The starting design is a helical minibinder of 64 residues, set against a bacterial HepT-like domain-containing protein.

Target sequence: MIMIPNGEKEVYRYLRQAIHDEMSFLEGLCKEIEPVIAKAERADQEDLVIYSRAAGSILHDFYTGIERIFQAISKHLDGGLPKGERWHIELLESMAESRRTRPQVISADLKEELKEYLGFRHLFRNIYGIELKWDKLKDLLLRLRESIWEEFRKTLEQFDDFLHEMLEKNEEKRLEGRAPDDRDSGSSGSI

Starting binder sequence: NKEIIKELIRALISFFQDEDIREVLSELLDGDLSREEIVEKLASQGLDEAMKQFEIWADFVEDD

The two are predicted to dock like this:
């Protein structure tokens, strides 16, 4: 389906699927980190540039995938993307804010950590002909593998629980417009 | 060195896109300022976020 669904329950269902699909991609990306580090540690100094480019690509794609999730949330629950030239930073900042339509998506602490990855992506896209130091790229990869991915995965599971609750509330409202009484109530679950 | 520092400043200008920050950063492009001079200028202007970002990026491209 190439059109974005309208209606409230179609929005929640769409967001759950979009988040699920992107989190699967990001998980696969994060699994590439350890092999890249292991190979770089065995490489000659002159070959480290190969792994620096691989690390840069992983880090770039990691933030890009996170941002796609945030864009989907902003488009469908926040009334659109931030406007103007600062939209990347404003989008990230908005995900740490509660709204009438949704809870915060990430903590303020996680937002500050992710700013470093947004900053890196900007540097990576805008620096031409300058070699980035492997040790600094490795530090970003290790922090991602050791803590940030798990923190992000956990907070998105909590946000998915919110989306699930909204689907169940809408289903209950729909069923209230029919014959009452003999309906079994559904049980809610968490992801 | 000086050319690498100028590339970092250009990246900062496009990253923050705040007009006040961009004006200060644009003035820094005209000088042949060292890494330390850039940090001191940003700190003196109260631009702590830009100063921190510059130092992070400088660590990616320069040794101490």
């Amino acid at each position: 389906m190439i059109m974005i669904p309208n209606g409230e329950k179609e929005v929640y269902r769409y967001l759950r699927q979009a988040i699920h699909d992107e989190m699967s991609f990001l998980e696969g990306l994060c699994k590439e980190i350890e092999p890249v580090i292991a190979k770089a540690e065995r490489a000659d100094q002159e070959d480290l540039v190969i792994y620096s480019r691989a690390a840069g690509s992983i880090l770039h794609d990691f933030y890009t995938g996170i941002e796609r999730i945030f864009q989907a949330i902003s488009k469908h629950l926040d009334g659109g993307l931030p406007k103007g030239e600062r939209w990347h930073i404003e989008l990230l900042e908005s995900m740490a804010e509660s709204r009438r339509t949704r809870p915060q998506v990430i903590s303020a602490d996680l937002k500050e950590e992710l700013k470093e990855y947004l900053g890196f992506r900007h540097l990576f896209r805008n620096i031409y002909g300058i070699e980035l130091k492997w040790d600094k790229l490795k530090d970003l990869l290790l922090r991602l593998r050791e803590s940030i991915w798990e923190e992000f995965r956990k907070t998105l599971e909590q946000f998915d629980d919110f989306l699930h609750e909204m689907l169940e509330k809408n289903e209950e409202k729909r069923l209230e417009g029919r014959a009452p009484d003999d309906r079994d109530s559904g049980s809610s679950g968490s992801i | 060195n000086k050319e690498i520092i100028k590339e970092l400043i250009r990246a900062l200008i496009s990253f923050f896109q705040d007009e006040d920050i961009r004006e200060v950063l644009s003035e820094l492009l005209d000088g042949d300022l060292s890494r330390e001079e850039i940090v001191e200028k940003l700190a003196s202007q109260g631009l702590d976020e830009a100063m921190k970002q510059f130092e992070i990026w400088a660590d990616f491209v320069e040794d101490d």

The binder leans on the target mainly through helices 1 and 4. From helix 1, Ile4 and Glu7 rest on target Ile130, while Ala11, Ser14 and Phe15 gather around target His122. From helix 4, Trp57 lies over target Gly119, His122 and Leu123, and Phe60 meets a largely hydrophobic patch nearby. All structures and outcomes here come from computation, with nothing measured in a laboratory.

Each mutant is built on the template, the best design so far. Swaps are always in the binder, and residues numbered above 64 are the target's.

What does Ala11Asn do in helix 1?

Result: The mutant ties with the template in silico and is not kept. Asn11 retains the backbone hydrogen bond to target His122 and adds packing there. Elsewhere, new contacts with Arg86 and Glu116 may be offset by losses, including the salt bridge from binder Arg22 to Glu85.

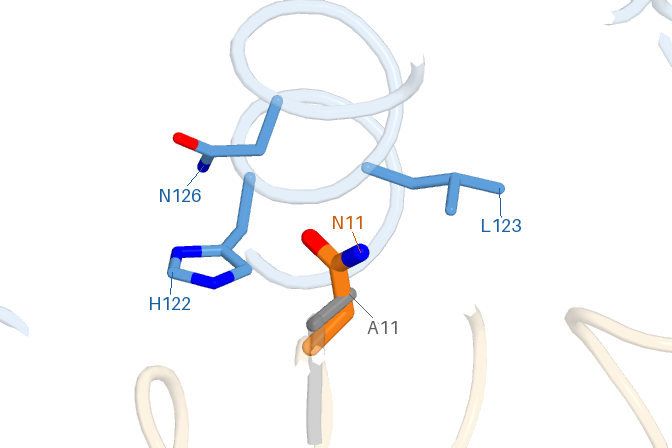
Ala11Asn beside His122, Leu123 and Asn126, with the old side chain gray, the new one orange and target residues blue. These views use one predicted model apiece and draw its polar contacts as dashes; the description keeps to bonds found in a majority of the models.

How do Phe15Thr, Trp57Asn and Asp59Ala fare together?

Result: This mutant underperforms by a wide margin in silico. Both aromatic side chains covering target Gly119 and His122 become small and polar, and Asp59, which lay against Lys136, is trimmed. No reliable placement emerges, plausibly because so much packing surface is gone.

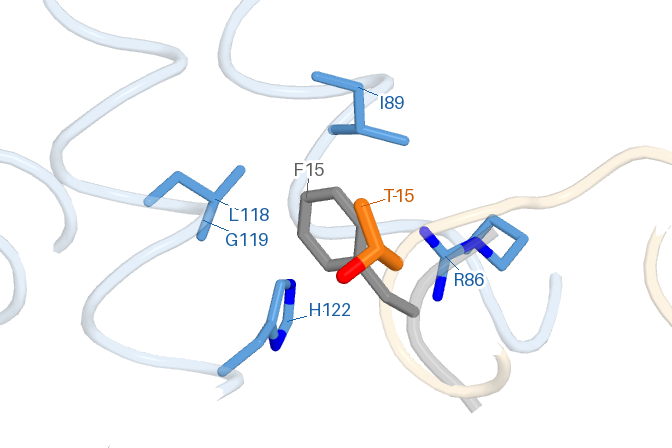
Phe15Thr with target Ile89, Gly119 and His122.

What about Phe15Ser, Gln17Tyr and Arg22Tyr?

Result: In silico, the trio badly underperforms the template, and its position on the target is uncertain. It gives up the ring that met target Ile89, Gly119 and His122, along with both side chains that engaged Glu85. Their separate costs are unknown.

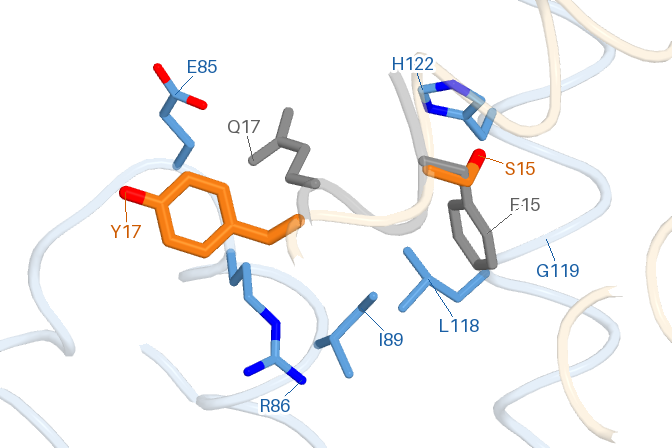
Phe15Ser and Gln17Tyr laid onto the template's pose, near target Glu85, Ile89 and His122.

Does Glu7Asp make a difference?

Result: The computed outcome is about the same, so the template stays. Glu7 rests against target Ile130, whereas the shorter aspartate, with the same charge, only grazes Ile127 and Ile130. A new backbone hydrogen bond from binder Phe16 to Arg86 may compensate.

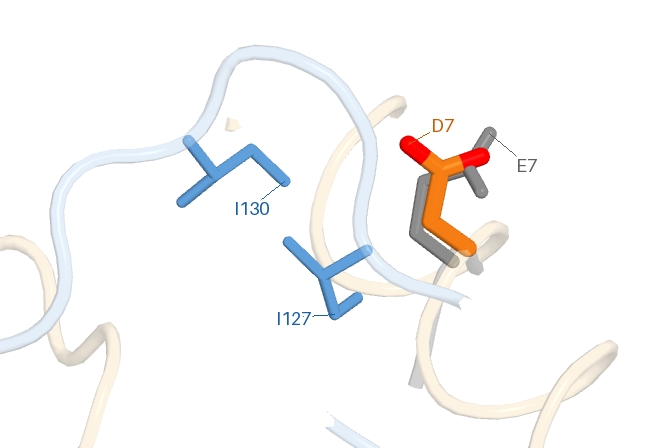
Glu7Asp next to target Ile127 and Ile130.

What follows from Asn1Ser, Phe15Tyr and Trp57Phe?

Result: The mutant underperforms in silico. Position 1 has no lasting contact either way. Tyr15 stays on target Gly119 and His122 but loses Ile89 and the backbone hydrogen bond. Phe57, lacking tryptophan's ring NH, drops the hydrogen bond to the Gly119 backbone and also leaves His122. Either aromatic swap could be responsible.

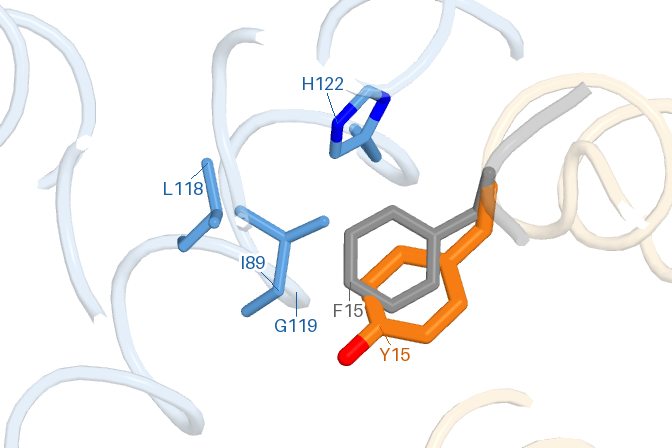
Phe15Tyr among target Ile89, Leu118, Gly119 and His122.

How does the design respond to Phe16Tyr, Asp59Ala and Phe60Met?

Result: It holds level in silico, and the swaps are set aside. Position 16 still just brushes target Arg86, and Ala59 scarcely reaches Lys136. Met60 keeps Phe120, Lys136 and Leu140 while giving up Leu123 and Leu137, suggesting that a flexible hydrophobic chain can stand in for the ring.

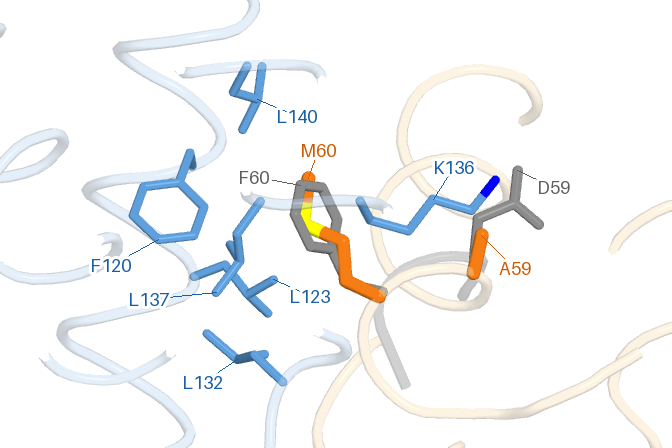
Phe60Met and Asp59Ala with target Phe120, Lys136 and Leu140.

What happens with Glu7Leu, Ser14Asn and Phe60His?

Result: Together they underperform severely in silico. Leu7 still meets target Ile130, but binder Ile4 no longer does. Asn14 touches His122 without serine's hydrogen bond, and His60 loses Leu137 while putting a polar ring in hydrophobic surroundings. Any of these may contribute.

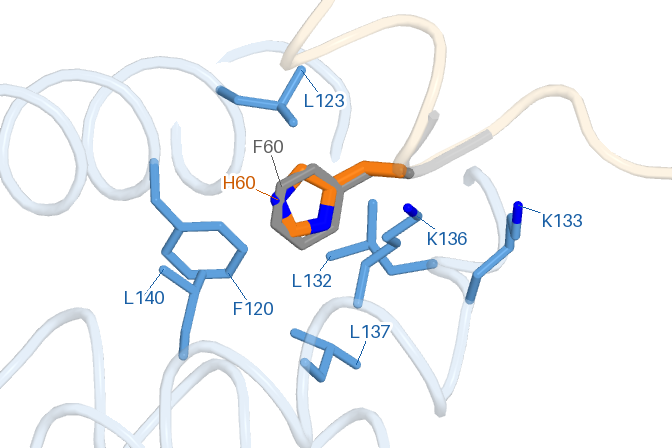
Phe60His facing target Phe120, Leu123, Leu137 and Leu140.

What does Glu7Gln do?

Result: The mutant outperforms the template in silico and takes its place. Gln7 keeps the packing against target Ile130 and adds a hydrogen bond to the backbone of Tyr128 in the same loop. An amide can donate a hydrogen bond where a carboxylate cannot, which probably explains the gain.

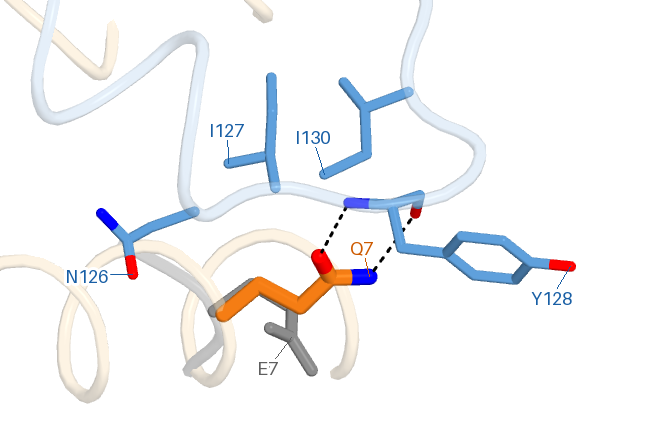
Glu7Gln alongside target Asn126, Ile127, Tyr128 and Ile130.

How does Phe15Val fare?

Result: This single swap underperforms heavily in silico. In the template, Phe15 spans target Ile89, Leu118, Gly119 and His122. Valine reaches only His122 and loses the backbone hydrogen bond, while binder Trp57 stops packing against Gly119. A short, branched side chain seems unable to cover this surface, even with binder Ala11 now touching Asn126.

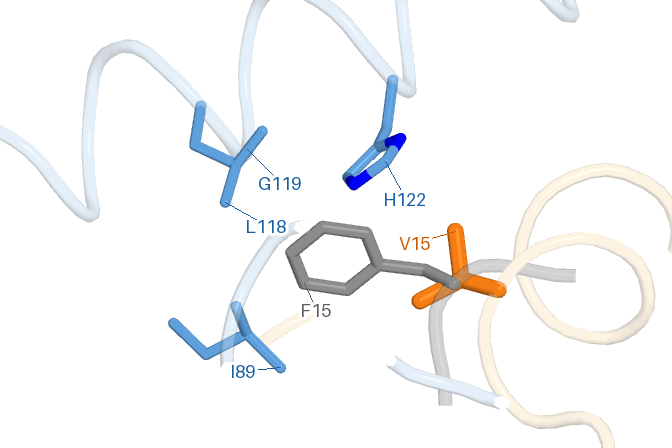
Phe15Val with target Ile89, Leu118, Gly119 and His122.

What comes of Phe15Ile, Asp59Glu and Phe60Gln?

Result: The template far outperforms this mutant in silico, and no dependable binding arrangement is predicted. Asp59 had little contact to lose. The likelier causes are removing the ring at 15 and offering polar glutamine to the patch around target Phe120 and Leu140.

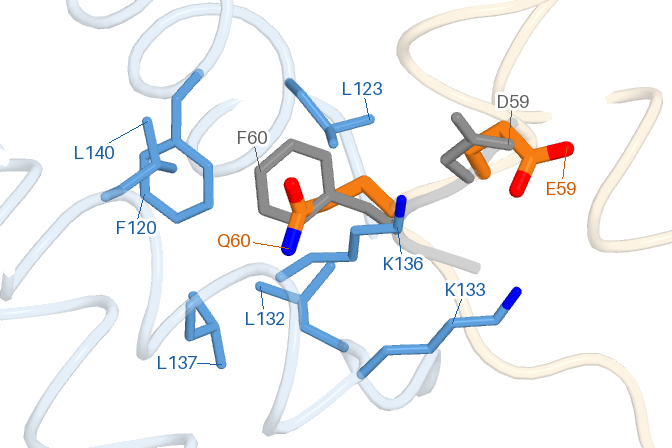
Phe60Gln and Asp59Glu near target Phe120, Lys133, Lys136 and Leu140.

And Gln7Lys, Phe15Leu and Ile56Ser?

Result: They greatly underperform in silico. Lys7 preserves glutamine's contacts with target Tyr128 and Ile130, and position 56 remains at the fringe of Glu116. Suspicion falls on Leu15, which is hydrophobic but retains only the packing against His122.

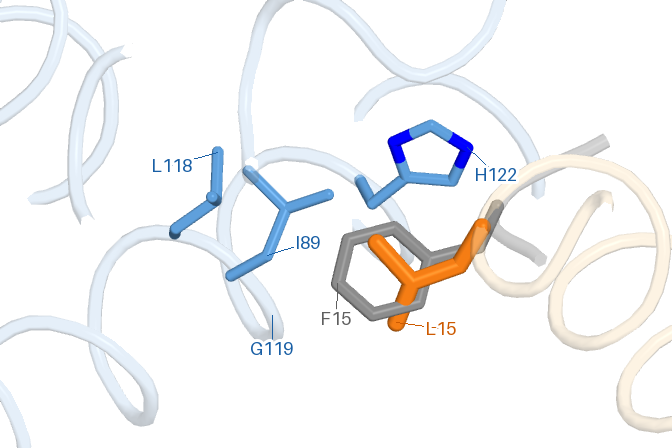
Phe15Leu beside target Ile89, Leu118, Gly119 and His122.

Does Gln17Lys, in the loop after helix 1, matter?

Result: It roughly matches the template in silico and is not adopted. Lys17 touches target Arg86 as well as Glu85, but no salt bridge appears. Binder Phe15 meanwhile loses Leu118, perhaps cancelling the added contact.

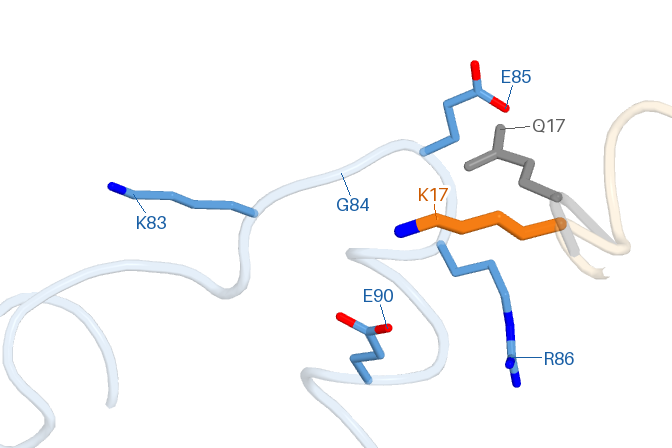
Gln17Lys near target Glu85, Arg86 and Glu90.

What is the effect of Ala11Ser, Glu49Ile and Glu62Asn?

Result: In silico, the combination underperforms. Ser11 keeps the backbone hydrogen bond to target His122, and position 49 has no stable partner before or after. Asn62 trades a backbone hydrogen bond to Lys133 for simple packing and removes a negative charge near that lysine, a possible source of the loss.

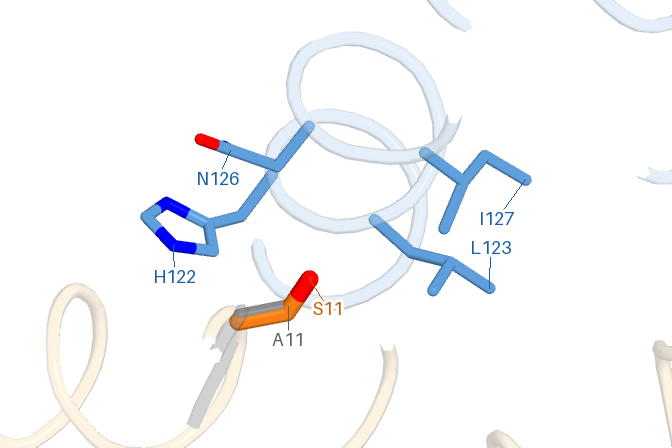
Ala11Ser with target His122, Leu123, Asn126 and Ile127.

Where do Gln17His, Arg22Asn and Val61Asp lead?

Result: The mutant underperforms the template in silico. His17 gains a hydrogen bond to target Glu85, and binder Phe16 gains one to Arg86, but Asn22 forfeits the Glu85 salt bridge. Asp61 also sets a charge against Ile130, where valine offered a hydrophobic surface. These costs may outweigh the new bonds.

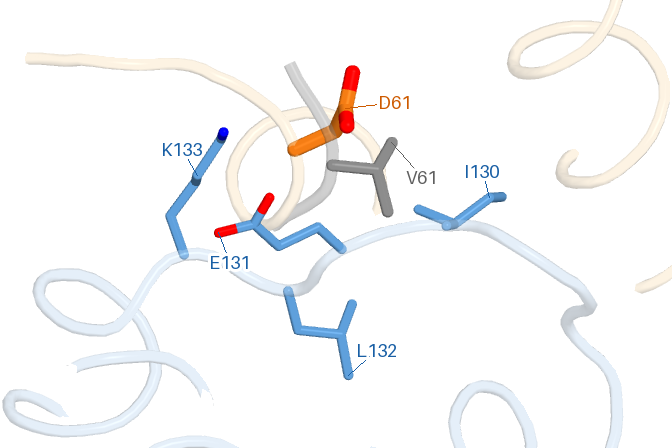
Val61Asp beside target Ile130, Glu131, Leu132 and Lys133.

What happens with Phe15Tyr, Phe60Leu and Asp64Asn?

Result: This mutant outperforms in silico, and all three swaps join Gln7 in the template. Tyr15 holds target Gly119 and His122, backbone hydrogen bond included, though not Ile89 or Leu118. Leu60 keeps Leu123, Lys136 and the backbone bond with Lys133, but releases Phe120, Leu137 and Leu140. Asn64, where aspartate had no regular contact, just skims Glu131.

The gain may come from binder Glu62, which now pairs backbone to backbone with Glu131 and packs against it and Lys133. No single swap can be credited.

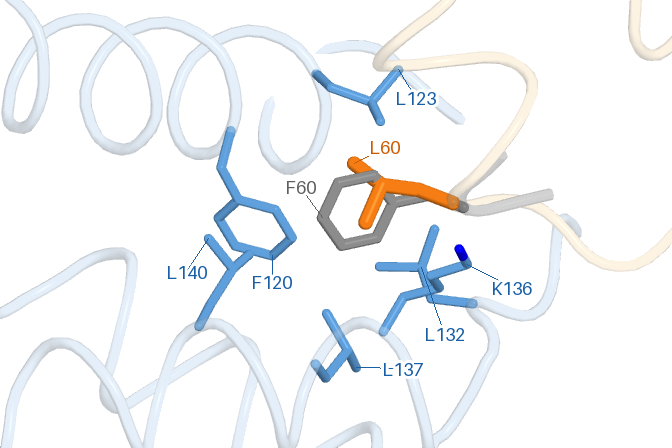
Phe60Leu among target Phe120, Leu123, Lys136 and Leu140.

How do Phe16Ile, Gln53Ser and Asp59Glu compare?

Result: They underperform sharply in silico, and the binder sits differently. Position 16 moves from the edge of target Arg86 onto Ile130, and position 53 drifts from Gly119 toward His122 and Asn126. Glu59 forms a salt bridge with Arg86 in place of aspartate's backbone hydrogen bond to Lys133. The contacts do not reveal which swap drives the shift.

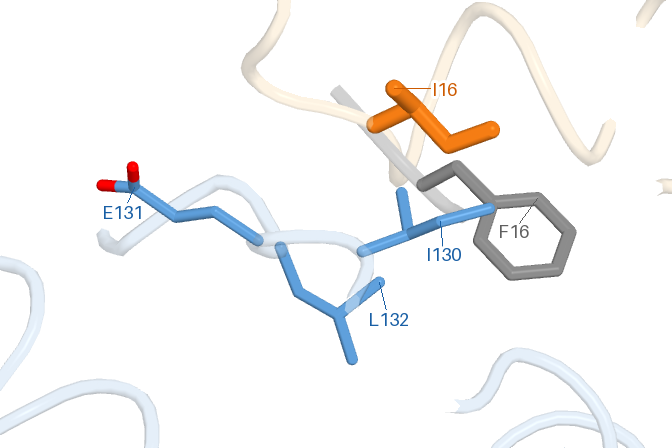
Phe16Ile near target Ile130, Glu131 and Leu132, with the old binder laid onto the new pose.

What do Gln7Leu, Ala11Asp and Asp59Gly do?

Result: By a large margin, the mutant underperforms in silico, and it cannot be placed with confidence. Leucine cannot make glutamine's hydrogen bond to target Tyr128, aspartate adds charge where alanine sat close to His122, and glycine may loosen helix 4 near Lys133. Each is a plausible cost.

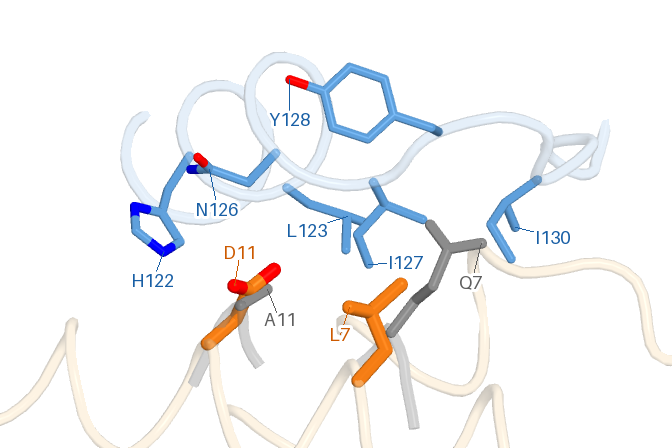
Ala11Asp and Gln7Leu with target His122, Asn126, Tyr128 and Ile130.

The best design overall carries Glu7Gln, Phe15Tyr, Phe60Leu and Asp64Asn. It far outperforms the starting design in silico, and its interface is predicted with confidence.

Final binder sequence: NKEIIKQLIRALISYFQDEDIREVLSELLDGDLSREEIVEKLASQGLDEAMKQFEIWADLVEDN

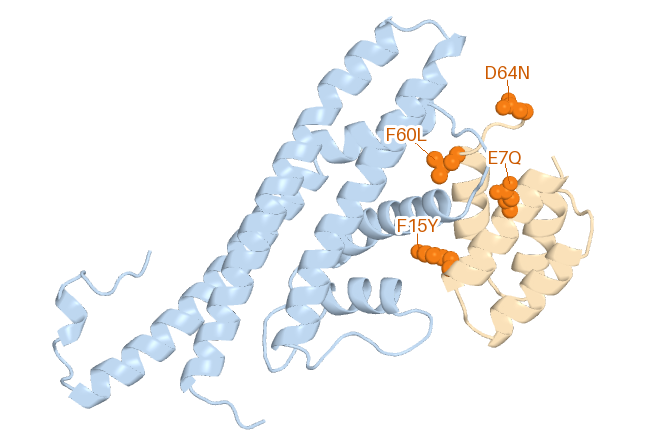
The whole final complex, with the target pale blue, the binder pale orange and side chains that differ from the start as orange spheres.

What does this target want from a binder?

The predictions favor an aromatic ring at binder position 15, phenylalanine or tyrosine, lying over target Gly119 and His122. Glycine has no side chain, which probably leaves room for a broad, flat partner. Trp57 shares that surface and hydrogen bonds to its backbone, while Ala11 and Ser14 bond to His122. Trp57 and Ser14 look worth keeping, though neither is swapped alone.

Along the target loop from Tyr128 to Lys133, the favored pattern is glutamine at 7 as a hydrogen bond donor, hydrophobic Ile4 and Val61 against Ile130, and backbone hydrogen bonds from positions 59, 60 and 62. Position 60 appears to need a hydrophobic side chain, with leucine, methionine and phenylalanine all accommodated. In the best design, binder Gln17 also rests on Glu85, and Glu49 forms a salt bridge with Arg86.

The clearest thing to avoid is a non-aromatic residue at 15. On the weaker evidence of combined swaps, the predictions also disfavor polar residues at 60, leucine at 7, aspartate at 11 or 61, and giving up the hydrogen bonds of Ser14 and Trp57.